# Substitutions in a nanobody designed against an AraC-type helix-turn-helix protein

The target was an AraC-type helix-turn-helix protein from unclassified Dehalobacter, possibly a single domain of it.

Target sequence: MMSLLECFIVKINKQSSPEEIIIQMVEISKVFTHAVSVLTCKEFSIHINRALQYIKRYYAEKITLNQLARYLSLSPSYLSSQINKETHLTLAGNINKIRIEQSKDLLLNSNKPIKEIADAVGYNYQNHFNSIFKGIVGMTPLEFRKKGS

Starting nanobody, numbered sequentially rather than by an antibody scheme: QVQLQESGGGLVQAGGSLRLSCAASERIDDLAVIGWFRQGPGKEREFAAAIRISRDRTYYADSVKGRFTISRDNDKNTVYLQMNSLKPDDTAVYYCAAIRPYRPYFKYDQSSYDYWGQGTQVTVSS

Structure prediction before any mutation:
């Protein structure tokens, strides 16, 4: 991706007319937009993208390393190491991150009790949800709701 | 397509106990929620109890809490509803229901349940 952008920069530096520069900038924008859209799905390896997609779909369920590895047709140890390598989080860390992100909308856009929101995003106990939420967001779910309302 | 078969209904005296069974045609571990609804004479169908399979979390309506217990047996692909201290108001057709992809707020929304059994009658005499 960077080599393509560098190629376009070199073209512009060859003293093009103002009209040519505008045309080249429009073309660079189109190529860059397309390349970003393609590369966005390649920010992670295919296996980790599939793992994150699985987590995004099933975050409110209990997801085990063995279950996810079986779904991806990978060994559990390989999957665990690749998740850590690419996301810098454990499987549990990735699940919690997605659960907490999903809970923010419910906290701000509904009047549902914190206990019900915790259950809806996958936590059996409110105090565990509160602890994880505070660790990731820096404040309790109740504080977050009050600040955003 | 999941098939659910209820059994264990019948006539029981007030204060008595009864255990309902819900057998699933596939592994219950492949389902998100299995629950029980009931419909009394002239009443709307209402939530009674549910279990969220992957998290082994149980849920009860206030009217049955402390008297009913939901449990499961994976080897038999069966979920049980143990009903103790039965009251005449517990008289109803009891339906087993299941959700495959998880949906929040399933206690309050019957439309969240994808699969339903045919029901089993429970009658509690005074």
């Amino acid at each position: 991706m960077m080599s393509l952008l560098e190629c376009f920069i070199v073209k512009i530096n060859k003293q093009s007319s103002p009209e040519e520069i505008i045309i080249q900038m429009v073309e660079i924008s189109k190529v860059f937009t397309h390349a970003v859209s393609v590369l966005t799905c390649k920010e992670f390896s295919i296996h980790i993208n599939r793992a994150l997609q699985y987590i995004k779909r099933y975050y409110a369920e209990k997801i085990t390393l063995n279950q996810l590895a079986r779904y991806l047709s990978l060994s559990p140890s390989y999957l665990s190491s690749q998740i850590n390598k690419e996301t810098h989080l454990t499987l549990a860390g990735n699940i919690n991150k997605i659960r907490i992100e999903q809970s923010k909308d419910l906290l701000l856009n509904s009047n549902k009790p914190i206990k019900e929101i915790a259950d809806a995003v996958g936590y059996n106990y409110q105090n565990h949800f509160n602890s994880i939420f505070k660790g990731i967001v820096g404040m309790t779910p109740l504080e977050f709701r009050k600040k955003g309302s | 397509q999941v098939q659910l078969q209820e059994s264990g209904g019948g006539l029981v005296q007030a204060g008595g106990s009864l255990r309902l069974s819900c057998a699933a045609s596939e592994r219950i571990d492949d389902l998100a929620v299995i629950g029980w609804f009931r419909q009394g004479p002239g009443k709307e169908r209402e939530f009674a109890a549910a279990i969220r399979i992957s998290r082994d979390r149980t849920y009860y309506a206030d009217s049955v809490k402390g008297r009913f217990t939901i449990s499961r047996d994976n080897d038999k692909n069966t979920v049980y509803l143990q009903m103790n201290s039965l009251k005449p108001d517990d008289t109803a057709v009891y339906y087993c229901a299941a959700i495959r992809p998880y949906r929040p707020y399933f206690k309050y929304d019957q439309s969240s349940y994808d699969y339903w059994g045919q029901g089993t009658q429970v009658t509690v005499s005074s």

All structures and binding effects described here were computational predictions, not experimental measurements.

## 1. Positions 54 and 55

Changing Ser54 to Arg and Arg55 to Ile in the nanobody's CDR2 greatly reduced predicted binding. Ser54 had hydrogen-bonded to target Glu61 and the Lys62 backbone, while Arg55 had engaged target Asp119, Tyr123 and Asn124. Isoleucine cannot supply such polar contacts, but the variant could not be placed reliably, and the starting design remained the current lead.

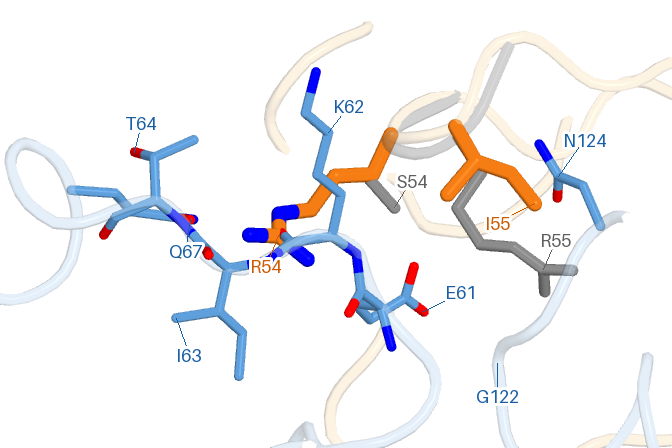
Ser54 to Arg and Arg55 to Ile, overlaid on the earlier pose, with old side chains gray, new ones orange and target residues, including Glu61, Lys62 and Asn124, blue. Throughout, dashed lines are the polar contacts of just the one model drawn; the description keeps to bonds found in a majority of the models.

## 2. Positions 52 and 114

With Arg52 to Ser in CDR2 and Asp114 to Glu in CDR3, the variant scored far above the starting design and became the current lead. Position 52 lost its contacts with target Ala60, Glu61 and Asp119, and position 114 made no stable contact in either form. The gain may have come from CDR3, where Pro101 now packed against target Tyr58, Tyr105 hydrogen-bonded to Glu61 and Lys107 paired with Asp119. Neither substitution could be credited alone.

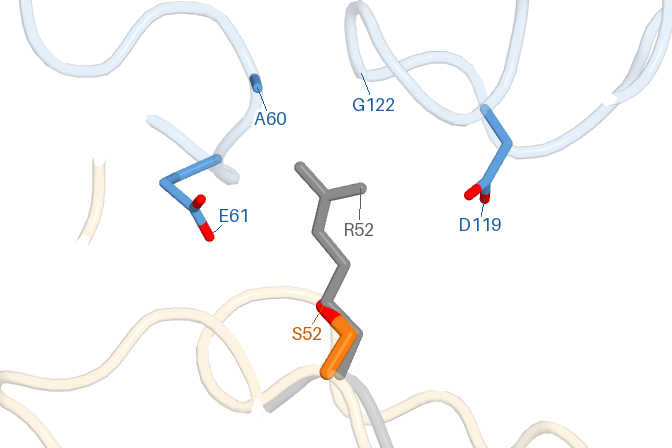
Arg52 to Ser beside target Ala60, Glu61 and Asp119.

## 3. Position 54

Ser54 to Thr reduced predicted binding and was not kept. Threonine preserved the hydrogen bonds to target Glu61 and Lys62, but nanobody Tyr59 lost its bond to target Asp119. The added methyl group may have shifted CDR2 unfavorably.

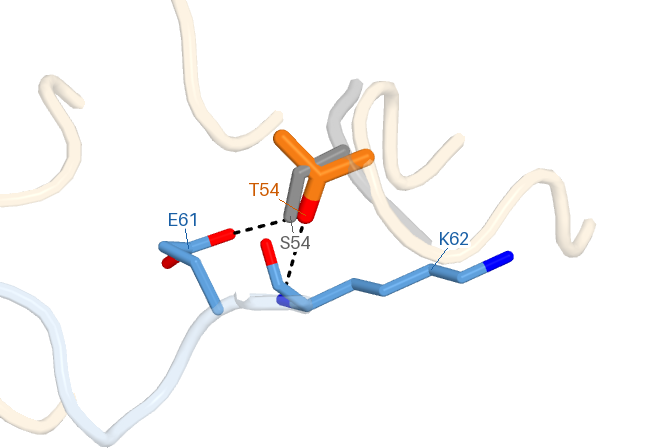
Ser54 to Thr beside target Glu61 and Lys62.

## 4. Positions 54 and 108

Ser54 to Pro, combined with Tyr108 to Leu in CDR3, scored far below the current lead. No dependable pose emerged. Proline removes serine's hydroxyl and constrains the backbone, although replacing Tyr108, which had no lasting target contact, could also have contributed.

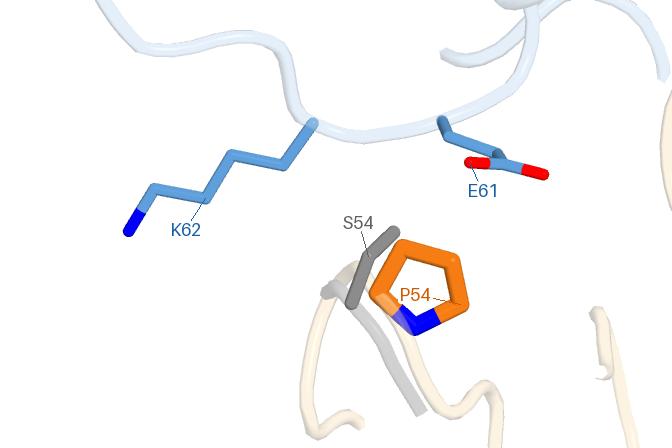
Ser54 to Pro near target Glu61 and Lys62.

## 5. Position 54

When Ser54 was changed to Gly, predicted binding was reduced. Glycine only grazed target Glu61 and Lys62, and nanobody Tyr59 again lost its bond to target Asp119. Together with the threonine result, this suggested that the site favored both serine's hydroxyl and its small size.

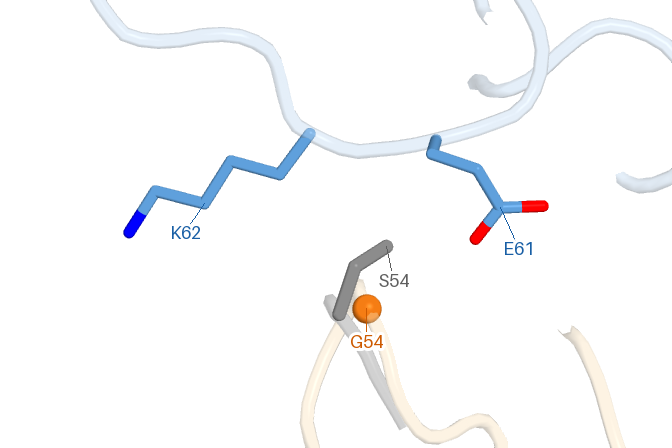
Ser54 to Gly beside target Glu61 and Lys62.

## 6. Positions 54 and 108

The variant carrying Ser54 to Gln and Tyr108 to His scored far below the current lead. Glutamine lay against target Glu61 without reproducing serine's hydrogen bonds, perhaps because it was too long. His108, like the tyrosine, had no stable target contact, and its share of the loss was unresolved.

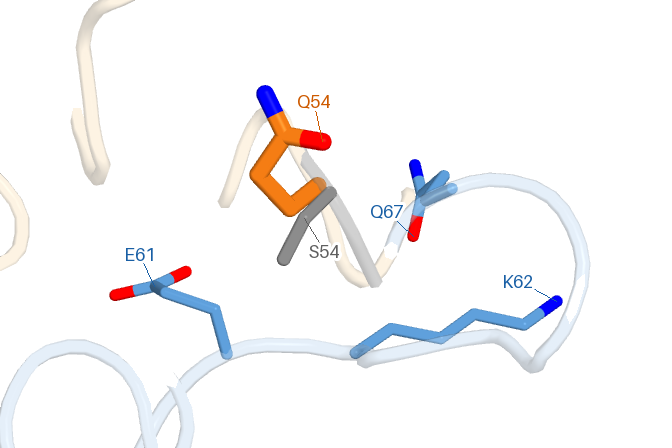
Ser54 to Gln near target Glu61, Lys62 and Gln67.

## 7. Positions 101 and 105

Pro101 to Met and Tyr105 to His, both in CDR3, left predicted binding essentially unchanged. Position 101 stopped packing against target Tyr58 and Glu61, and position 105 lost its hydrogen bond to Glu61. New CDR2 contacts, including a salt bridge from nanobody Arg57 to target Asp119, may have compensated. The current lead was retained.

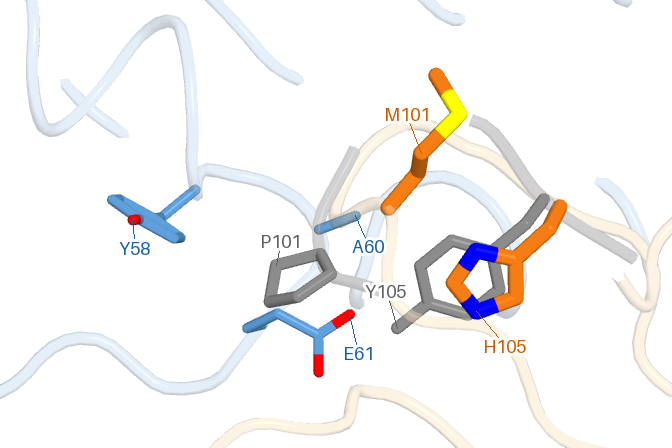
Pro101 to Met and Tyr105 to His near target Tyr58, Ala60 and Glu61.

## 8. Positions 29 and 102

Asp29 to Glu in CDR1, together with Tyr102 to Gly in CDR3, improved predicted binding, and both were carried forward. Position 29 made no persistent target contact, and position 102 only brushed target Arg57 before and after. Glycine may have eased the loop's fit, but the contacts did not explain the gain or separate the substitutions.

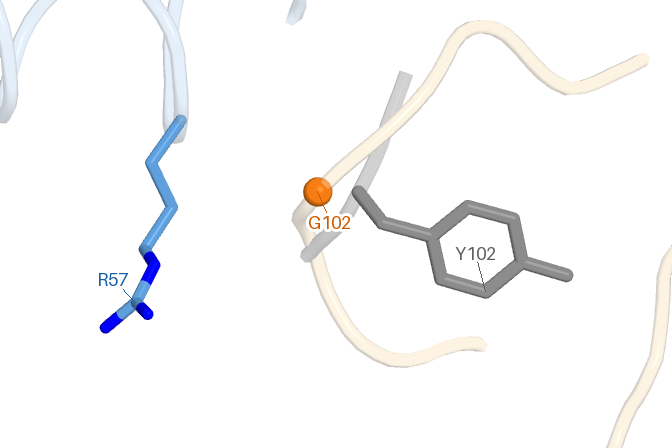
Tyr102 to Gly beside target Arg57.

## 9. Position 32

Ala32 to Arg in CDR1 sharply reduced predicted binding. Alanine had scarcely reached target Glu61, whereas arginine formed a salt bridge with it. Nanobody Pro101, however, lost its packing on that glutamate, suggesting that the bulky side chain intruded on space used by CDR3.

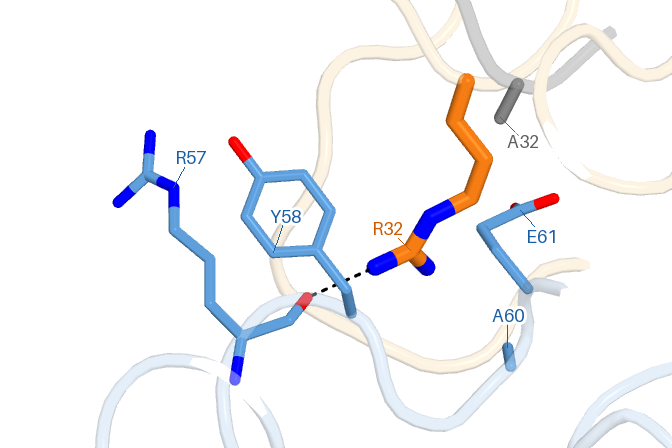
Ala32 to Arg near target Arg57, Tyr58 and Glu61.

## 10. Position 55

Replacing Arg55 with Gly gave a variant that scored far below the current lead. Arginine had formed a salt bridge with target Asp119 and hydrogen bonds to Asn124 and the backbone of Asp119, Gly122 and Tyr123. Glycine lost this network, and new contacts elsewhere apparently could not replace it.

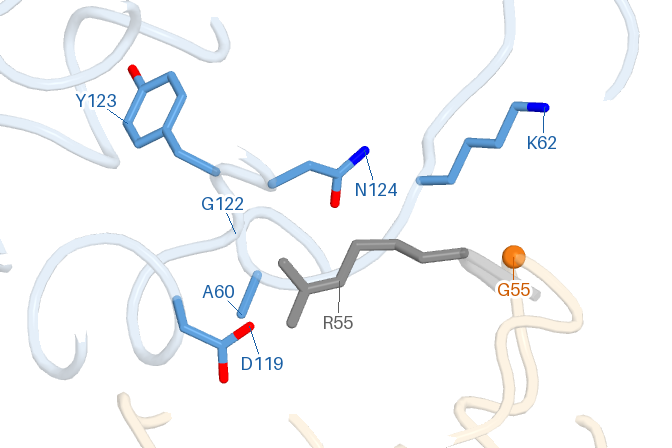
Arg55 to Gly near target Asp119, Gly122, Tyr123 and Asn124.

## 11. Position 55

Arg55 to Lys also greatly reduced predicted binding. Lysine kept the salt bridge to target Asp119 and the packing on Gly122, but none of the hydrogen bonds to the backbone or Asn124. Positive charge therefore seemed insufficient without arginine's broad, hydrogen-donating guanidinium group.

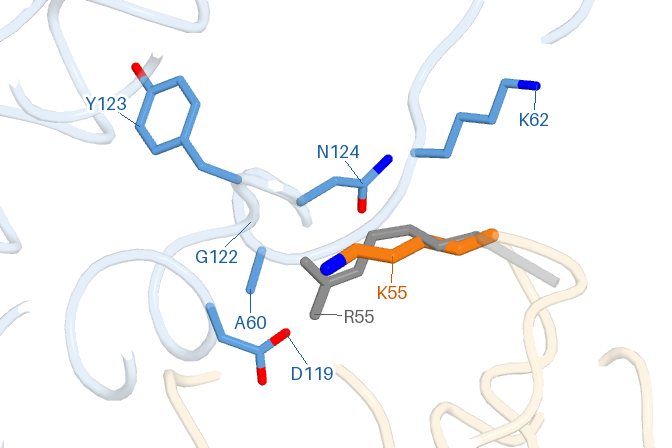
Arg55 to Lys near target Asp119, Gly122, Tyr123 and Asn124.

## 12. Positions 57 and 109

After Arg57 to Gln in the nanobody's CDR2 and Asp109 to Tyr in CDR3, predicted binding was about the same. Gln57 largely withdrew from target Asn124. Position 109 exchanged a salt bridge with target Lys112 for packing and a hydrogen bond on Glu116, possibly an even trade. Neither substitution was kept.

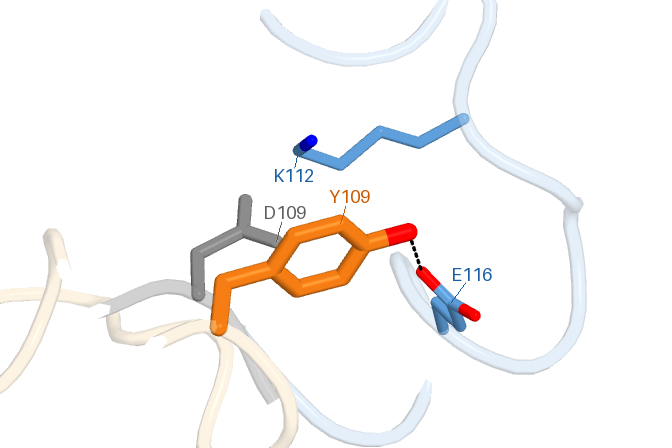
Asp109 to Tyr beside target Lys112 and Glu116.

## 13. Position 52

Ser52 to Arg, restoring the original residue, improved predicted binding and gave the new current lead. Where serine had made no stable contact, arginine formed a salt bridge and a backbone hydrogen bond with target Asp119. Nanobody Arg55 gave up that aspartate and bonded to the target Ala60 backbone, despite lying near the like-charged target Arg99. Nanobody Pro104 gained packing on target Val121, while Ser54 lost its bond to Glu61. The result suggested that serine itself had not driven the gain in variant 2, although the surrounding sequence had since changed.

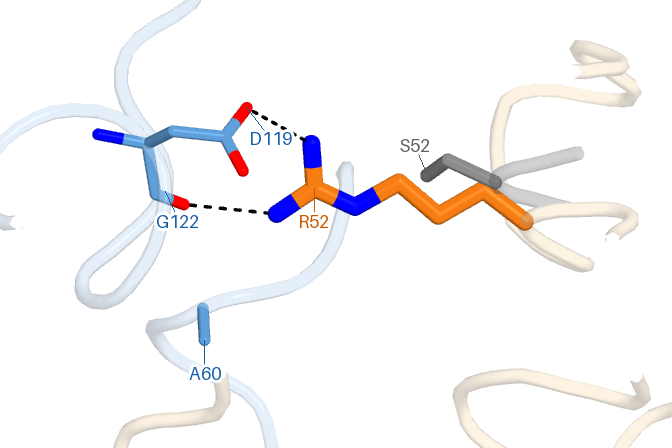
Ser52 to Arg near target Ala60, Asp119 and Gly122.

## 14. Position 108

With Tyr108 changed to Ser, the variant scored far below the current lead. Neither residue held a target contact, but nanobody Pro104 lost its packing on target Val121 as other contacts formed. The aromatic ring may have supported the shape of CDR3, which would also fit the losses in variants 4 and 6.

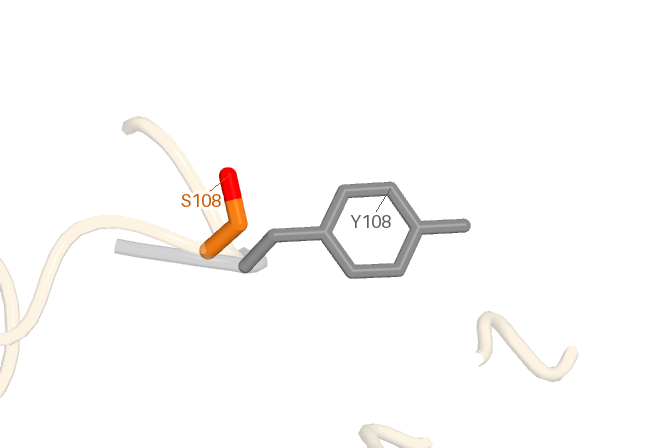
Tyr108 to Ser, with no target residue close enough to be drawn.

## 15. Position 100

Arg100 to Pro in CDR3 made no appreciable difference to predicted binding and was not adopted. Neither side chain engaged the target consistently, although neighboring Pro101 gained packing on target Arg57. The loop appeared to tolerate a more rigid residue here.

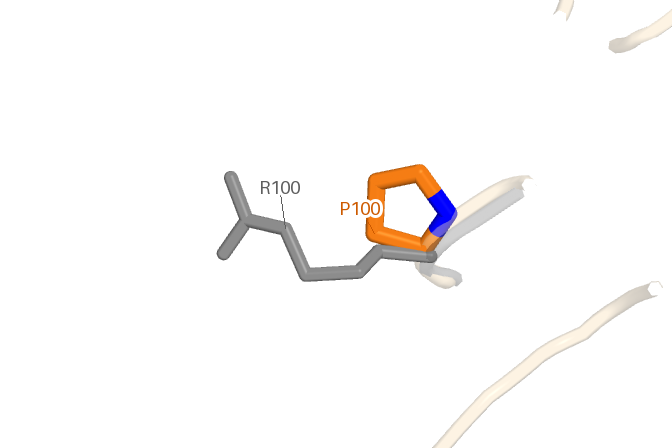
Arg100 to Pro, with no target residue within drawing range.

## 16. Positions 57 and 108

Pairing nanobody Arg57 to Lys with Tyr108 to Ser greatly reduced predicted binding. Lysine, like arginine, made only glancing contact with target Asn124, and position 108 still had no stable contact. Because Tyr108 to Ser had caused a large loss alone, it was the likelier cause.

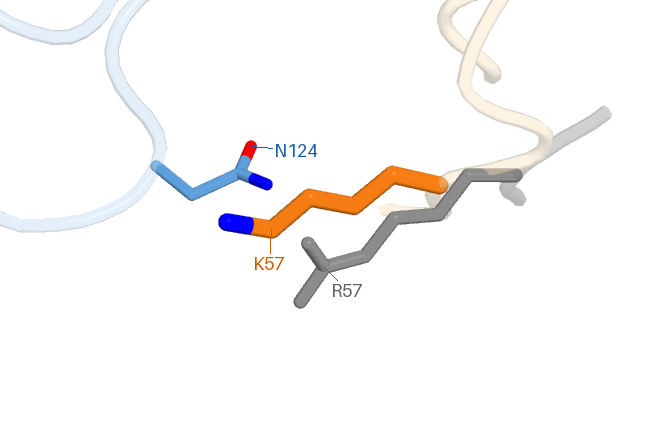
Nanobody Arg57 to Lys beside target Asn124.

## 17. Positions 55 and 106

Arg55 to Val, with Phe106 to Tyr in CDR3, scored below the current lead. Valine packed on target Lys62 but forfeited the hydrogen bonds to Ala60, Gly122 and Asn124. Tyrosine stayed against target Lys112, Glu116 and Ala120 but lost Leu106, perhaps because its hydroxyl suited that nonpolar residue poorly. Either substitution could have contributed.

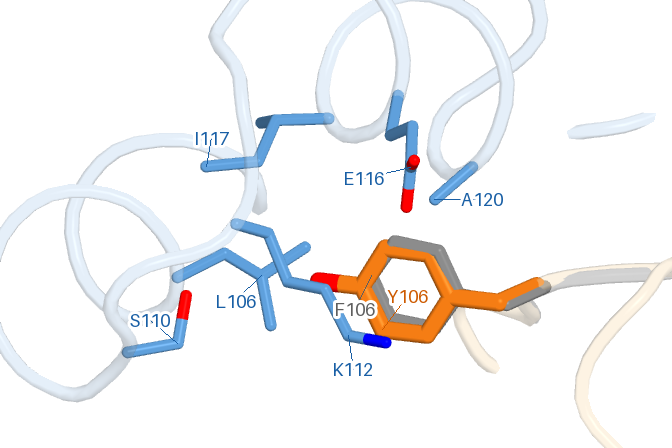
Phe106 to Tyr among target Leu106, Lys112, Glu116 and Ala120.

## 18. Positions 101 and 106

Changing both Pro101 and Phe106 to Ala reduced predicted binding substantially. Proline had rested on target Tyr58, and phenylalanine on target Leu106, Lys112, Glu116 and Ala120. The variant had no reliable pose. Since Pro101 had been replaced without net loss in variant 7, the missing phenyl ring was the more plausible, though unproven, cause.

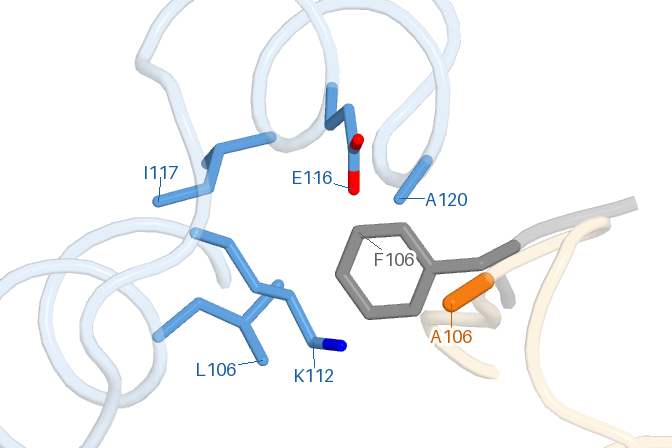
Phe106 to Ala near target Leu106, Lys112, Glu116 and Ala120.

## Final design and target preferences

Variant 13 was the best design overall, with a confidently modelled interface and predicted binding far above that of the starting nanobody. Its net substitutions were Asp29 to Glu, Tyr102 to Gly and Asp114 to Glu.

Final sequence: QVQLQESGGGLVQAGGSLRLSCAASERIEDLAVIGWFRQGPGKEREFAAAIRISRDRTYYADSVKGRFTISRDNDKNTVYLQMNSLKPDDTAVYYCAAIRPGRPYFKYDQSSYEYWGQGTQVTVSS

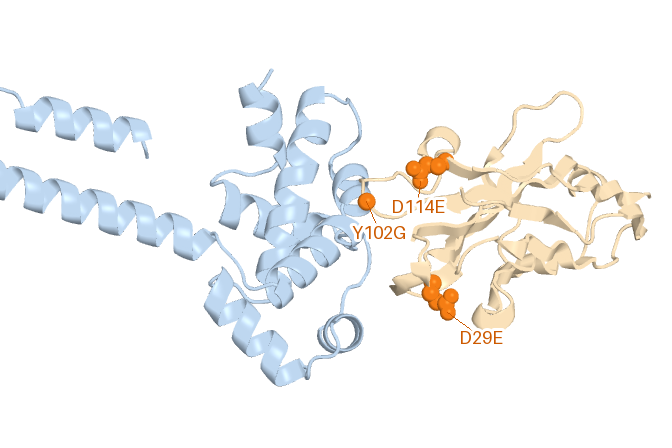
The final complex, with the target pale blue, the nanobody pale orange and side chains differing from the start as orange spheres.

In CDR2, the predictions favored arginine at 52 to pair with target Asp119, serine at 54 against the Glu61–Lys62 loop, and arginine at 55 to hydrogen-bond with Asn124 and nearby target backbone.

In CDR3, the favored design placed nonpolar Pro104 and Phe106 on the helical surface around target Leu106 and Ala120, with Pro101 on Tyr58. Nanobody Tyr105 hydrogen-bonded to target Glu61, while Lys107 and Asp109 complemented the charges of target Asp119 and Lys112. Gly102 made a backbone hydrogen bond with target Arg57. Nanobody positions 100, 101, 105 and 109 appeared more tolerant, though mostly in paired substitutions.

The predictions argued against arginine at 32, replacing Ser54 or Arg55, even conservatively, and probably truncating Phe106. They also favored keeping Tyr108, which appeared to matter without touching the target.